The target was the S4 RNA-binding domain of tyrosine--tRNA ligase from Bartonella quintana.

Target sequence (residues cited without a prefix): AGLLALLVQAGLAKSNSEARRHIQGGGIRVNDQIIEDETCLILEEDINAQGIIKLSFGKKKHVLIKPL

Starting antibody Fv (heavy chain H: and light chain L:, each numbered sequentially): VH: QITLKESGPTLVKPTQTLTLTCTVSGFSLTDYNVHWIRQPPGKALEWLGVILFSGRKYYNAAFMSRLTITKDNSKNQVVLTMNNMDPVDTATYYCARDLDGIFYFDYWGQGTLVTVSS VL: DIQMTQSPSSLSASVGDRVTITCKASQDIDEMLAWYQQKPGKAPKLLIYDASTRFTGVPDRFSGSGYGTDFTFTISSLQPEDIATYFCQQDFDNPLTFGQGTKLEIK

A model of the two together, with the target as the first chain:
Amino acid sequence: AGLLALLVQAGLAKSNSEARRHIQGGGIRVNDQIIEDETCLILEEDINAQGIIKLSFGKKKHVLIKPL
Amino acid sequence: QITLKESGPTLVKPTQTLTLTCTVSGFSLTDYNVHWIRQPPGKALEWLGVILFSGRKYYNAAFMSRLTITKDNSKNQVVLTMNNMDPVDTATYYCARDLDGIFYFDYWGQGTLVTVSS
Amino acid sequence: DIQMTQSPSSLSASVGDRVTITCKASQDIDEMLAWYQQKPGKAPKLLIYDASTRFTGVPDRFSGSGYGTDFTFTISSLQPEDIATYFCQQDFDNPLTFGQGTKLEIK
Repeated sequence: AGLLALLVQAGLAKSNSEARRHIQGGGIRVNDQIIEDETCLILEEDINAQGIIKLSFGKKKHVLIKPL
Repeated sequence: QITLKESGPTLVKPTQTLTLTCTVSGFSLTDYNVHWIRQPPGKALEWLGVILFSGRKYYNAAFMSRLTITKDNSKNQVVLTMNNMDPVDTATYYCARDLDGIFYFDYWGQGTLVTVSS
Repeated sequence: DIQMTQSPSSLSASVGDRVTITCKASQDIDEMLAWYQQKPGKAPKLLIYDASTRFTGVPDRFSGSGYGTDFTFTISSLQPEDIATYFCQQDFDNPLTFGQGTKLEIK
């Protein structure tokens, strides 16, 4: 899935445009790694050892995603 | 207490290079982005560019050929360098912090007026 | 670049009046717009972001609305300390751009 759409679904952005700004502003991490590519895709390999993907905006906003 | 303060020359001759320093306090440059914005007298604000906490930079394309933004995290300083100054570059120059990567500016420096004239 | 056009350019009103300022974007910017207050010789202060969210510590009399291209800033009951220039700013795309400002005076 595309990172922009996932950020909107997770409530870390209100729209794809806002999600894009969040990435450009340096605020987005996936599994604690900063993502600078707004076209990034989230793949099965991004699922960590606990079966989750951690999305972050800034220092304080985190959402854990458990794919099914 | 969060503060930003611009310092540097207030008078520059045409063709010279302007160097302004923004000194920040109350937050770390490793956590927050800092922008440069200017306001020509009686005119709208103009965004010049940003240096992110990571060191990544974005510049307004209109100024990109003569603009450099750098920082020293340990000195709490962000530096604007602008080459080939012209009288139309006369403005109040501000540094400002954004809202966690959303480019709205919650804290601004007091601004410094730079006059470009012969 | 996205152009931000404000109206009116200046405005005179009495204490207690409801004041409305508009900002039009040259393209759809979703809700990605802020409003600032700037008093003479001072740096701007953020009042509203994301079109309608009041920044911390901003009095309830200040509000904003809009989506897309047409945005409105309102002071519900004008106070003497509200004398300032007000302007909008889009955060939709680089470069960030600002409206020309609306100078507000008290009659």

All structures and outcomes were computed rather than measured, with effects on binding inferred from the interfaces of predicted complexes.

## Candidate 1

H:D31E performed on a par with the starting design in silico. In CDR-H1, H:Asp31 had formed a salt bridge with the target's Lys59, whereas the longer glutamate simply rested against it. New contacts from H:Tyr32 to Lys59 and from H:Asp100 to Gly58 may have offset the loss. The starting design remained the baseline.

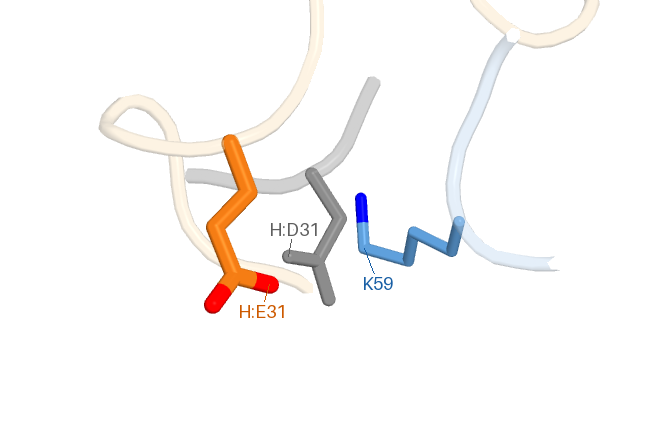
H:D31E beside Lys59, with the old side chain in gray, the new one in orange and the target in blue. Here and below, any dashes link polar atoms that lie close in one sampled model; the discussion ignores those that don't recur across predictions.

## Candidate 2

H:F53H + H:G101Y outperformed the baseline in silico by a wide margin. In CDR-H3, H:Gly101 had only grazed Arg21 and Gly25, but tyrosine lay against Gly25, Gly27, Phe57 and Gly58. In CDR-H2, histidine kept the phenylalanine's contact with Gly26 and added a hydrogen bond to its backbone, while giving up Ile34. H:Ile102 lost contact with His22 and Phe57.

Glycines leave their backbone accessible, so this surface plausibly suited flat rings that can also form hydrogen bonds. Neither swap was tested alone, and both were carried forward.

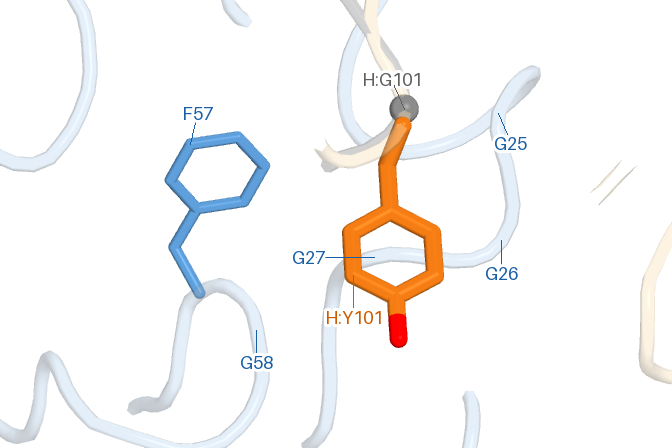
H:G101Y with target residues Gly25, Gly26, Gly27, Phe57 and Gly58.

## Candidate 3

With H:R56K, the design outperformed the baseline in silico. The CDR-H2 arginine had touched Glu36 and hydrogen-bonded to its backbone; lysine retained the charge and the contact, but not the bond. H:Ile102 regained Phe57, while H:Tyr101 drew away from Gly25, H:Phe103 from Arg21 and L:Met32 from Ser17. These contacts did not readily explain the gain. The swap joined the baseline.

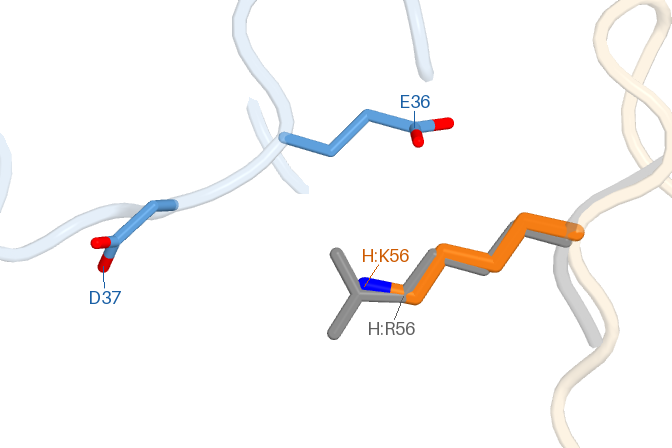
H:R56K near the target's Glu36 and Asp37.

## Candidate 4

H:I102M + L:L96Y underperformed in silico and was dropped. H:Ile102 in CDR-H3 had nestled against His22 and Phe57, which methionine only brushed. In CDR-L3, tyrosine pressed against Arg21, a residue the leucine had scarcely reached. Arg21 also gained contacts with H:Tyr101, H:Phe103 and L:Asp91, but lost its hydrogen bond to L:Asn94. That loss, or the looser fit of the flexible methionine, may have outweighed the additions.

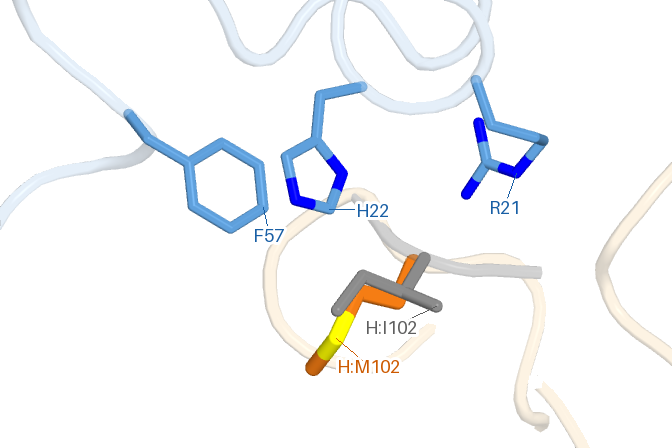
H:I102M with target residues Arg21, His22 and Phe57.

## Candidate 5

In silico, H:S54R + L:L96I drew level with the baseline. The CDR-H2 swap exchanged serine's hydrogen bond to Glu36 for contact with Ile34, while L:Ile96 stayed as marginal to Arg21 as leucine had been. H:Tyr58 gained a hydrogen bond to the Gln24 backbone, and Lys59 traded its salt bridge with H:Asp31 for a hydrogen bond with H:Tyr101. The changes apparently balanced, and neither swap was kept.

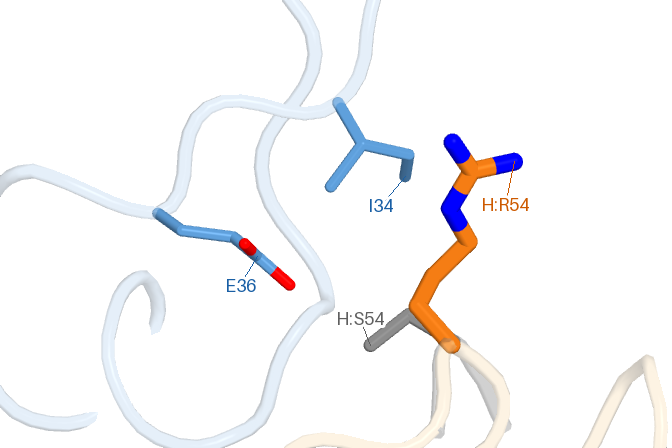
H:S54R beside the target's Ile34 and Glu36.

## Candidate 6

The pair H:I102V + L:D30S underperformed the baseline in silico. Valine, one carbon smaller than isoleucine, met Arg21 in place of His22 and Phe57. In CDR-L1, aspartate had skimmed Ser15 and Ser17, and serine found no lasting partner. As in candidate 4, leaving the target's aromatic rings was a plausible cost, although the light-chain swap could have contributed. Both were discarded.

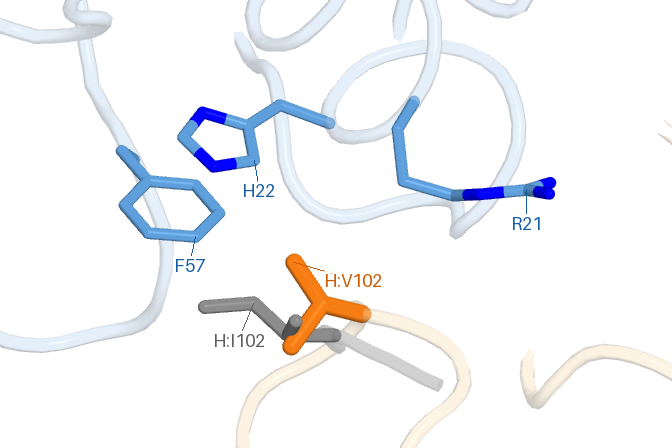
H:I102V with target residues Arg21, His22 and Phe57.

## Candidate 7

H:D100I + L:N94T underperformed severely in silico. Residue H:100 in CDR-H3 made only glancing contact with Phe57 before and after. In CDR-L3, however, threonine lost the asparagine's hydrogen bond to Arg21, and the bond from the L:Asp91 backbone to Arg21 vanished too. H:Ile102 shifted from Phe57 to Arg21. Although H:Tyr104 gained a hydrogen bond to Arg21, disruption of the light chain's hold on this arginine was a likely cause. The baseline stood.

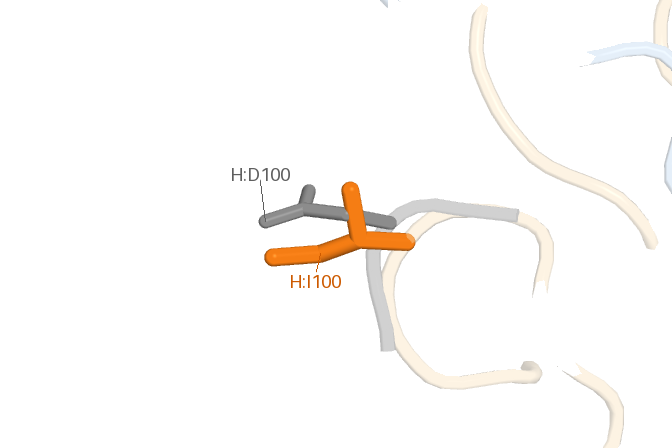
H:D100I, with no target residue near enough to be drawn.

## Candidate 8

H:S54T + L:D30E outperformed the baseline in silico and replaced it. Threonine, with its extra methyl group, leaned on the hydrophobic Ile34 instead of bonding to Glu36. Glutamate at L:30 hydrogen-bonded to Ser15, which the shorter aspartate had hardly reached.

Elsewhere, H:Tyr58 bonded to the Gln24 backbone, Lys59 switched from its H:Asp31 salt bridge to a hydrogen bond with H:Tyr101, L:Met32 moved from Arg21 to Ser17, and H:Lys56 eased away from Glu36. Candidate 5 had shown similar heavy-chain changes without benefit, which hinted at a role for the Ser15 bond but did not isolate it.

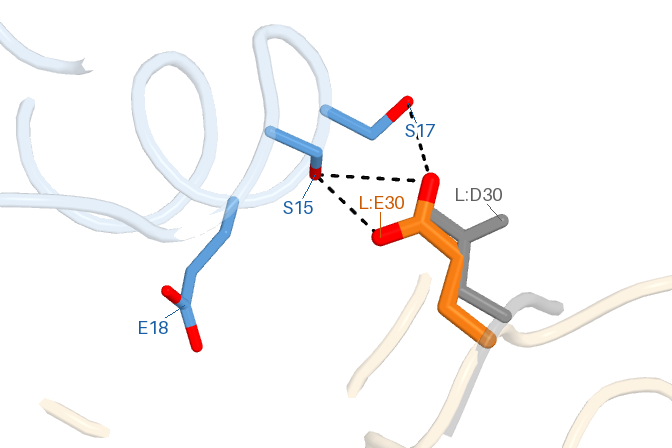
L:D30E near the target's Ser15, Ser17 and Glu18.

## Candidate 9

L:E31Q + L:F92S made little difference in silico and was not retained. In CDR-L1, L:Glu31 had formed a salt bridge with Lys14 while sitting near the like-charged Glu18. Neutral glutamine still touched Lys14 and hydrogen-bonded to Glu18. In CDR-L3, serine gave up the phenylalanine's contact with Ser17. Relief of the repulsion may have compensated for the lost interactions.

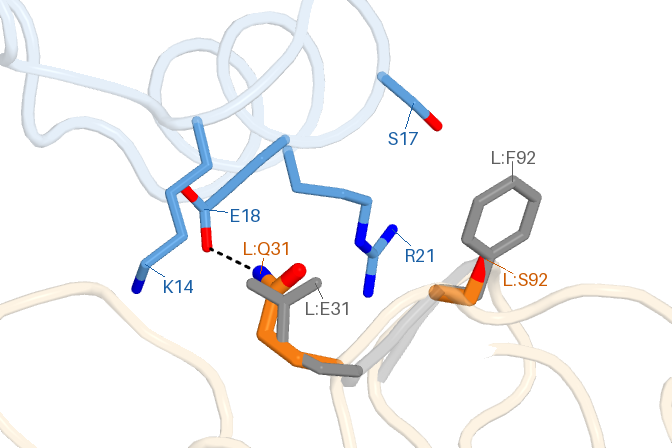
L:E31Q + L:F92S with target residues Lys14, Ser17, Glu18 and Arg21.

## Candidate 10

The design carrying H:Y101Q + H:F103D underperformed in silico. H:Tyr101 had covered Gly26, Gly27 and Gly58 and bonded to Lys59; glutamine kept only Gly27. Nearby in CDR-H3, aspartate replaced the contact between H:Phe103 and Gly25 with a salt bridge to Arg21, and H:Asp31 regained its bridge to Lys59. The added charge pairs seemingly could not make up for aromatic cover over the glycines. Neither swap was adopted.

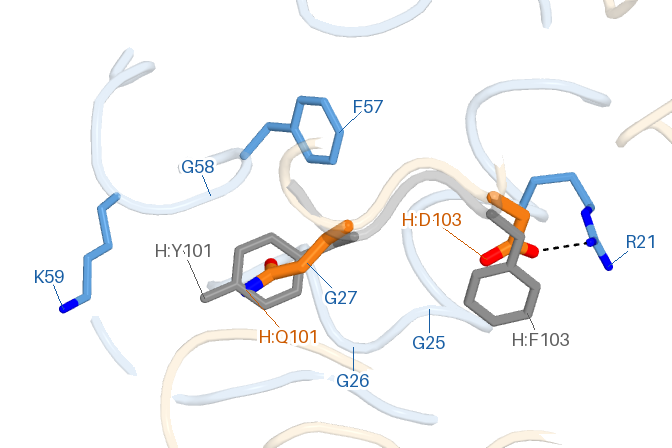
H:Y101Q + H:F103D with the target's Arg21, Gly25 to Gly27 and Phe57 to Lys59.

## Candidate 11

H:H53T + H:Y101G underperformed the baseline in silico. H:His53 had bonded to the Gly26 backbone and rested against Gly26 and Ile34, whereas threonine merely grazed Ile34. Glycine at H:101 left only faint contacts where the tyrosine had been. H:Asp100 engaged Gly58 and Lys59, forming a salt bridge with the latter, but this apparently did not compensate for removing the rings. The baseline was unchanged.

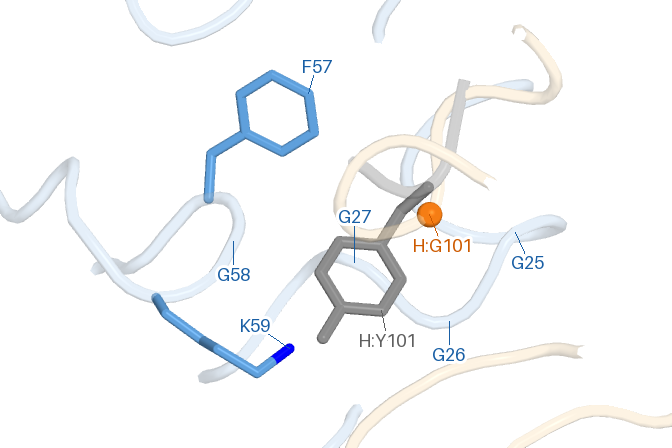
H:Y101G beside target residues Gly25 to Gly27 and Phe57 to Lys59.

## Candidate 12

The single swap L:M32W underperformed heavily in silico and was rejected. Methionine in CDR-L1 had fitted against Ser17 and Glu18, but tryptophan held only Glu18. The hydrogen bonds from L:Asn94 to Arg21 and from H:Tyr101 to Lys59 disappeared, although H:Asp31 recovered its salt bridge and L:Glu31 moved clear of Glu18. Changes across both chains suggested that the bulky, rigid ring had altered how the target sat.

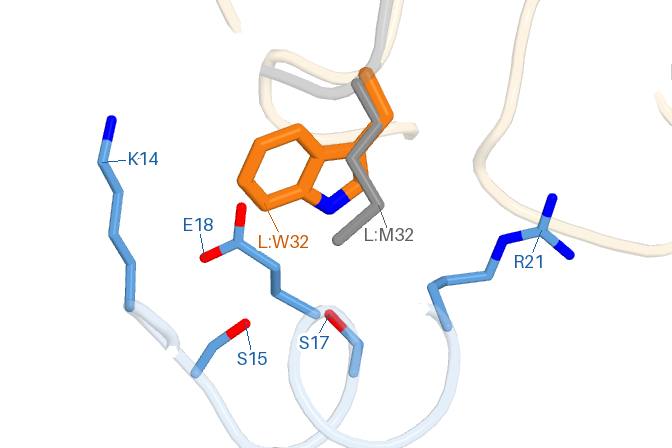
L:M32W with target residues Lys14, Ser15, Ser17, Glu18 and Arg21.

## Candidate 13

L:F92E roughly matched the baseline in silico. Where phenylalanine had lain against Ser17, glutamate hydrogen-bonded to it and engaged Arg20 through a salt bridge and a backbone hydrogen bond. L:Asp93 also paired with Arg20. Charged groups must shed water to pair, which may explain why these interactions brought no net gain. Phenylalanine stayed.

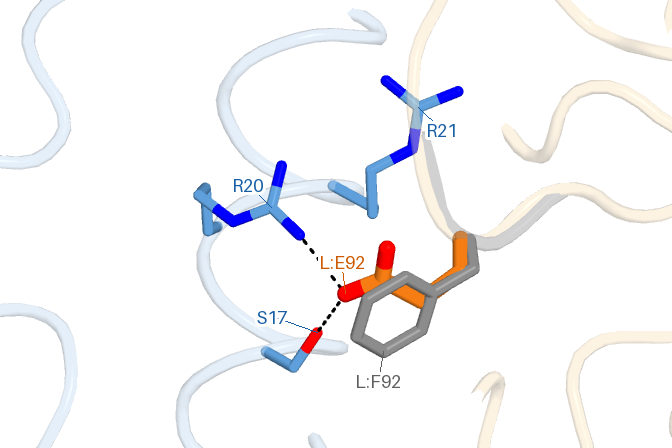
L:F92E near the target's Ser17, Arg20 and Arg21.

## Candidate 14

At the same position, L:F92T underperformed in silico and was set aside. Threonine lost the Ser17 contact and only brushed Arg21. The hydrogen bonds from H:Tyr58 to Gln24 and from H:Tyr101 to Lys59 also went, while H:Asp31 again bridged to Lys59. Serine had lost Ser17 without a net penalty in candidate 9, albeit alongside another swap, so the more distant losses may have mattered here.

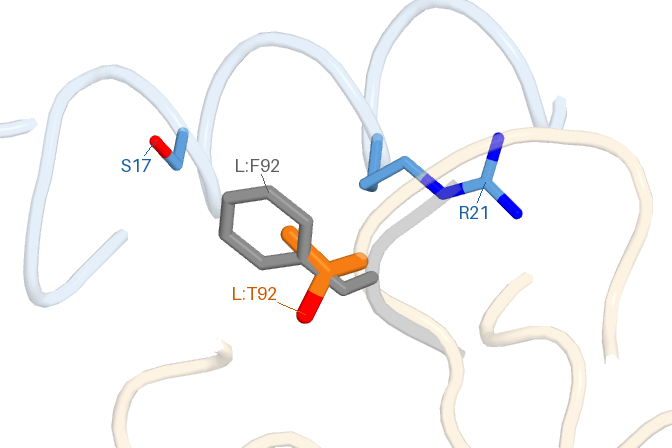
L:F92T beside the target's Ser17 and Arg21.

## Candidate 15

Together, H:K56R + H:Y101H underperformed the baseline in silico. Arginine restored the hydrogen bond to the backbone of Glu36, which lysine by now scarcely touched. Histidine kept Gly26 and Gly27 but lost Gly58 and the bond to Lys59, which paired with H:Asp31 instead. The smaller ring may have lacked reach, but the candidate also reversed the favorable swap of candidate 3, so either could have been responsible. Neither was kept.

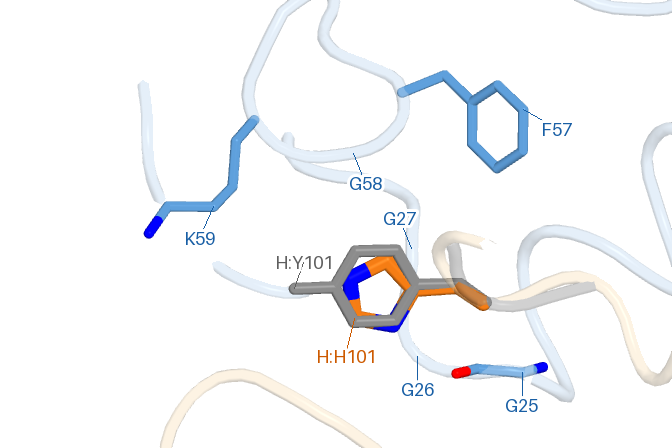
H:Y101H with target residues Gly25 to Gly27 and Phe57 to Lys59.

## Candidate 16

H:Y101D + L:M32Q underperformed by a large margin in silico. Aspartate retained Gly26 and Gly27 and formed a salt bridge with Lys59, but lost Gly58, while H:Asp31 lost its contact with Lys59. Glutamine, similar to methionine in size but more polar, left Ser17 and only skimmed Glu18 and Arg21. Poorer packing at both sites was a reasonable explanation, and both swaps were discarded.

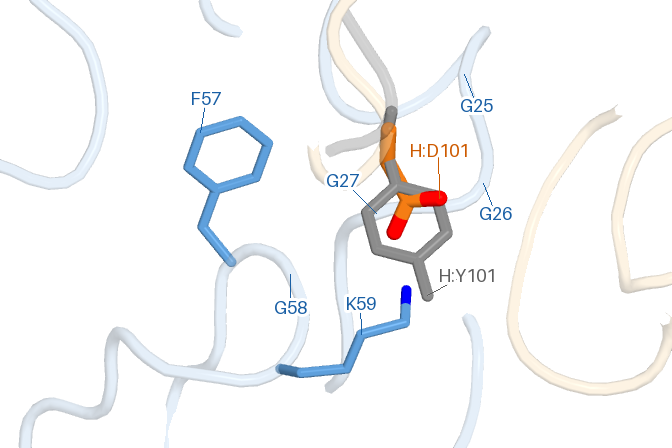
H:Y101D near the target's Gly25 to Gly27 and Phe57 to Lys59.

## The final design

The best design was candidate 8, which carried H:F53H + H:S54T + H:R56K + H:G101Y + L:D30E. It far outperformed the starting design in silico, and its interface was predicted with confidence.

Final sequence: VH: QITLKESGPTLVKPTQTLTLTCTVSGFSLTDYNVHWIRQPPGKALEWLGVILHTGKKYYNAAFMSRLTITKDNSKNQVVLTMNNMDPVDTATYYCARDLDYIFYFDYWGQGTLVTVSS VL: DIQMTQSPSSLSASVGDRVTITCKASQDIEEMLAWYQQKPGKAPKLLIYDASTRFTGVPDRFSGSGYGTDFTFTISSLQPEDIATYFCQQDFDNPLTFGQGTKLEIK

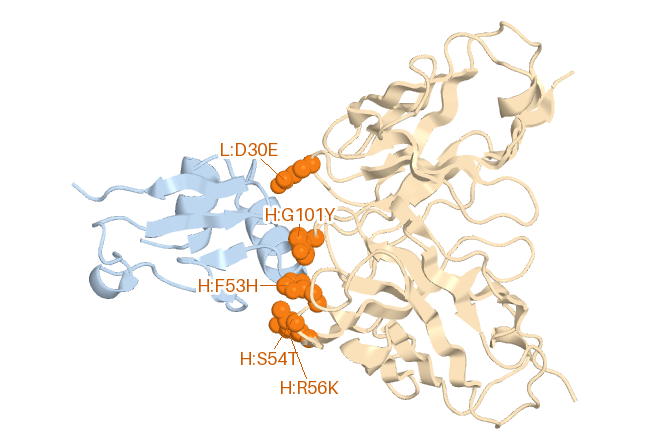
The final complex, with the target in pale blue, the binder in pale orange and side chains that differ from the start as orange spheres.

The predictions favored rings over the target's glycine-rich surface: tyrosine at H:101 to span Gly26, Gly27 and Gly58 and bond to Lys59, histidine at H:53 to bond to the Gly26 backbone, and phenylalanine at H:103 against Gly25. Around these, they favored isoleucine at H:102 against His22 and Phe57, threonine at H:54 against Ile34, glutamate at L:30 to reach Ser15, and the polar pair L:Asp91 and L:Asn94 to hold Arg21. These preferences rested on paired swaps and modelled contacts. Single swaps supported lysine over arginine at H:56 and slender methionine over tryptophan at L:32, and showed that H:31 and L:92 tolerated glutamate.

The changes to avoid, according to the predictions, were a bulky ring at L:32, threonine at L:92, and combinations that shrank H:Tyr101, replaced H:Ile102 or broke the light chain's hydrogen bonds to Arg21. On this target, they favored preserving a close fit over trading it for new salt bridges.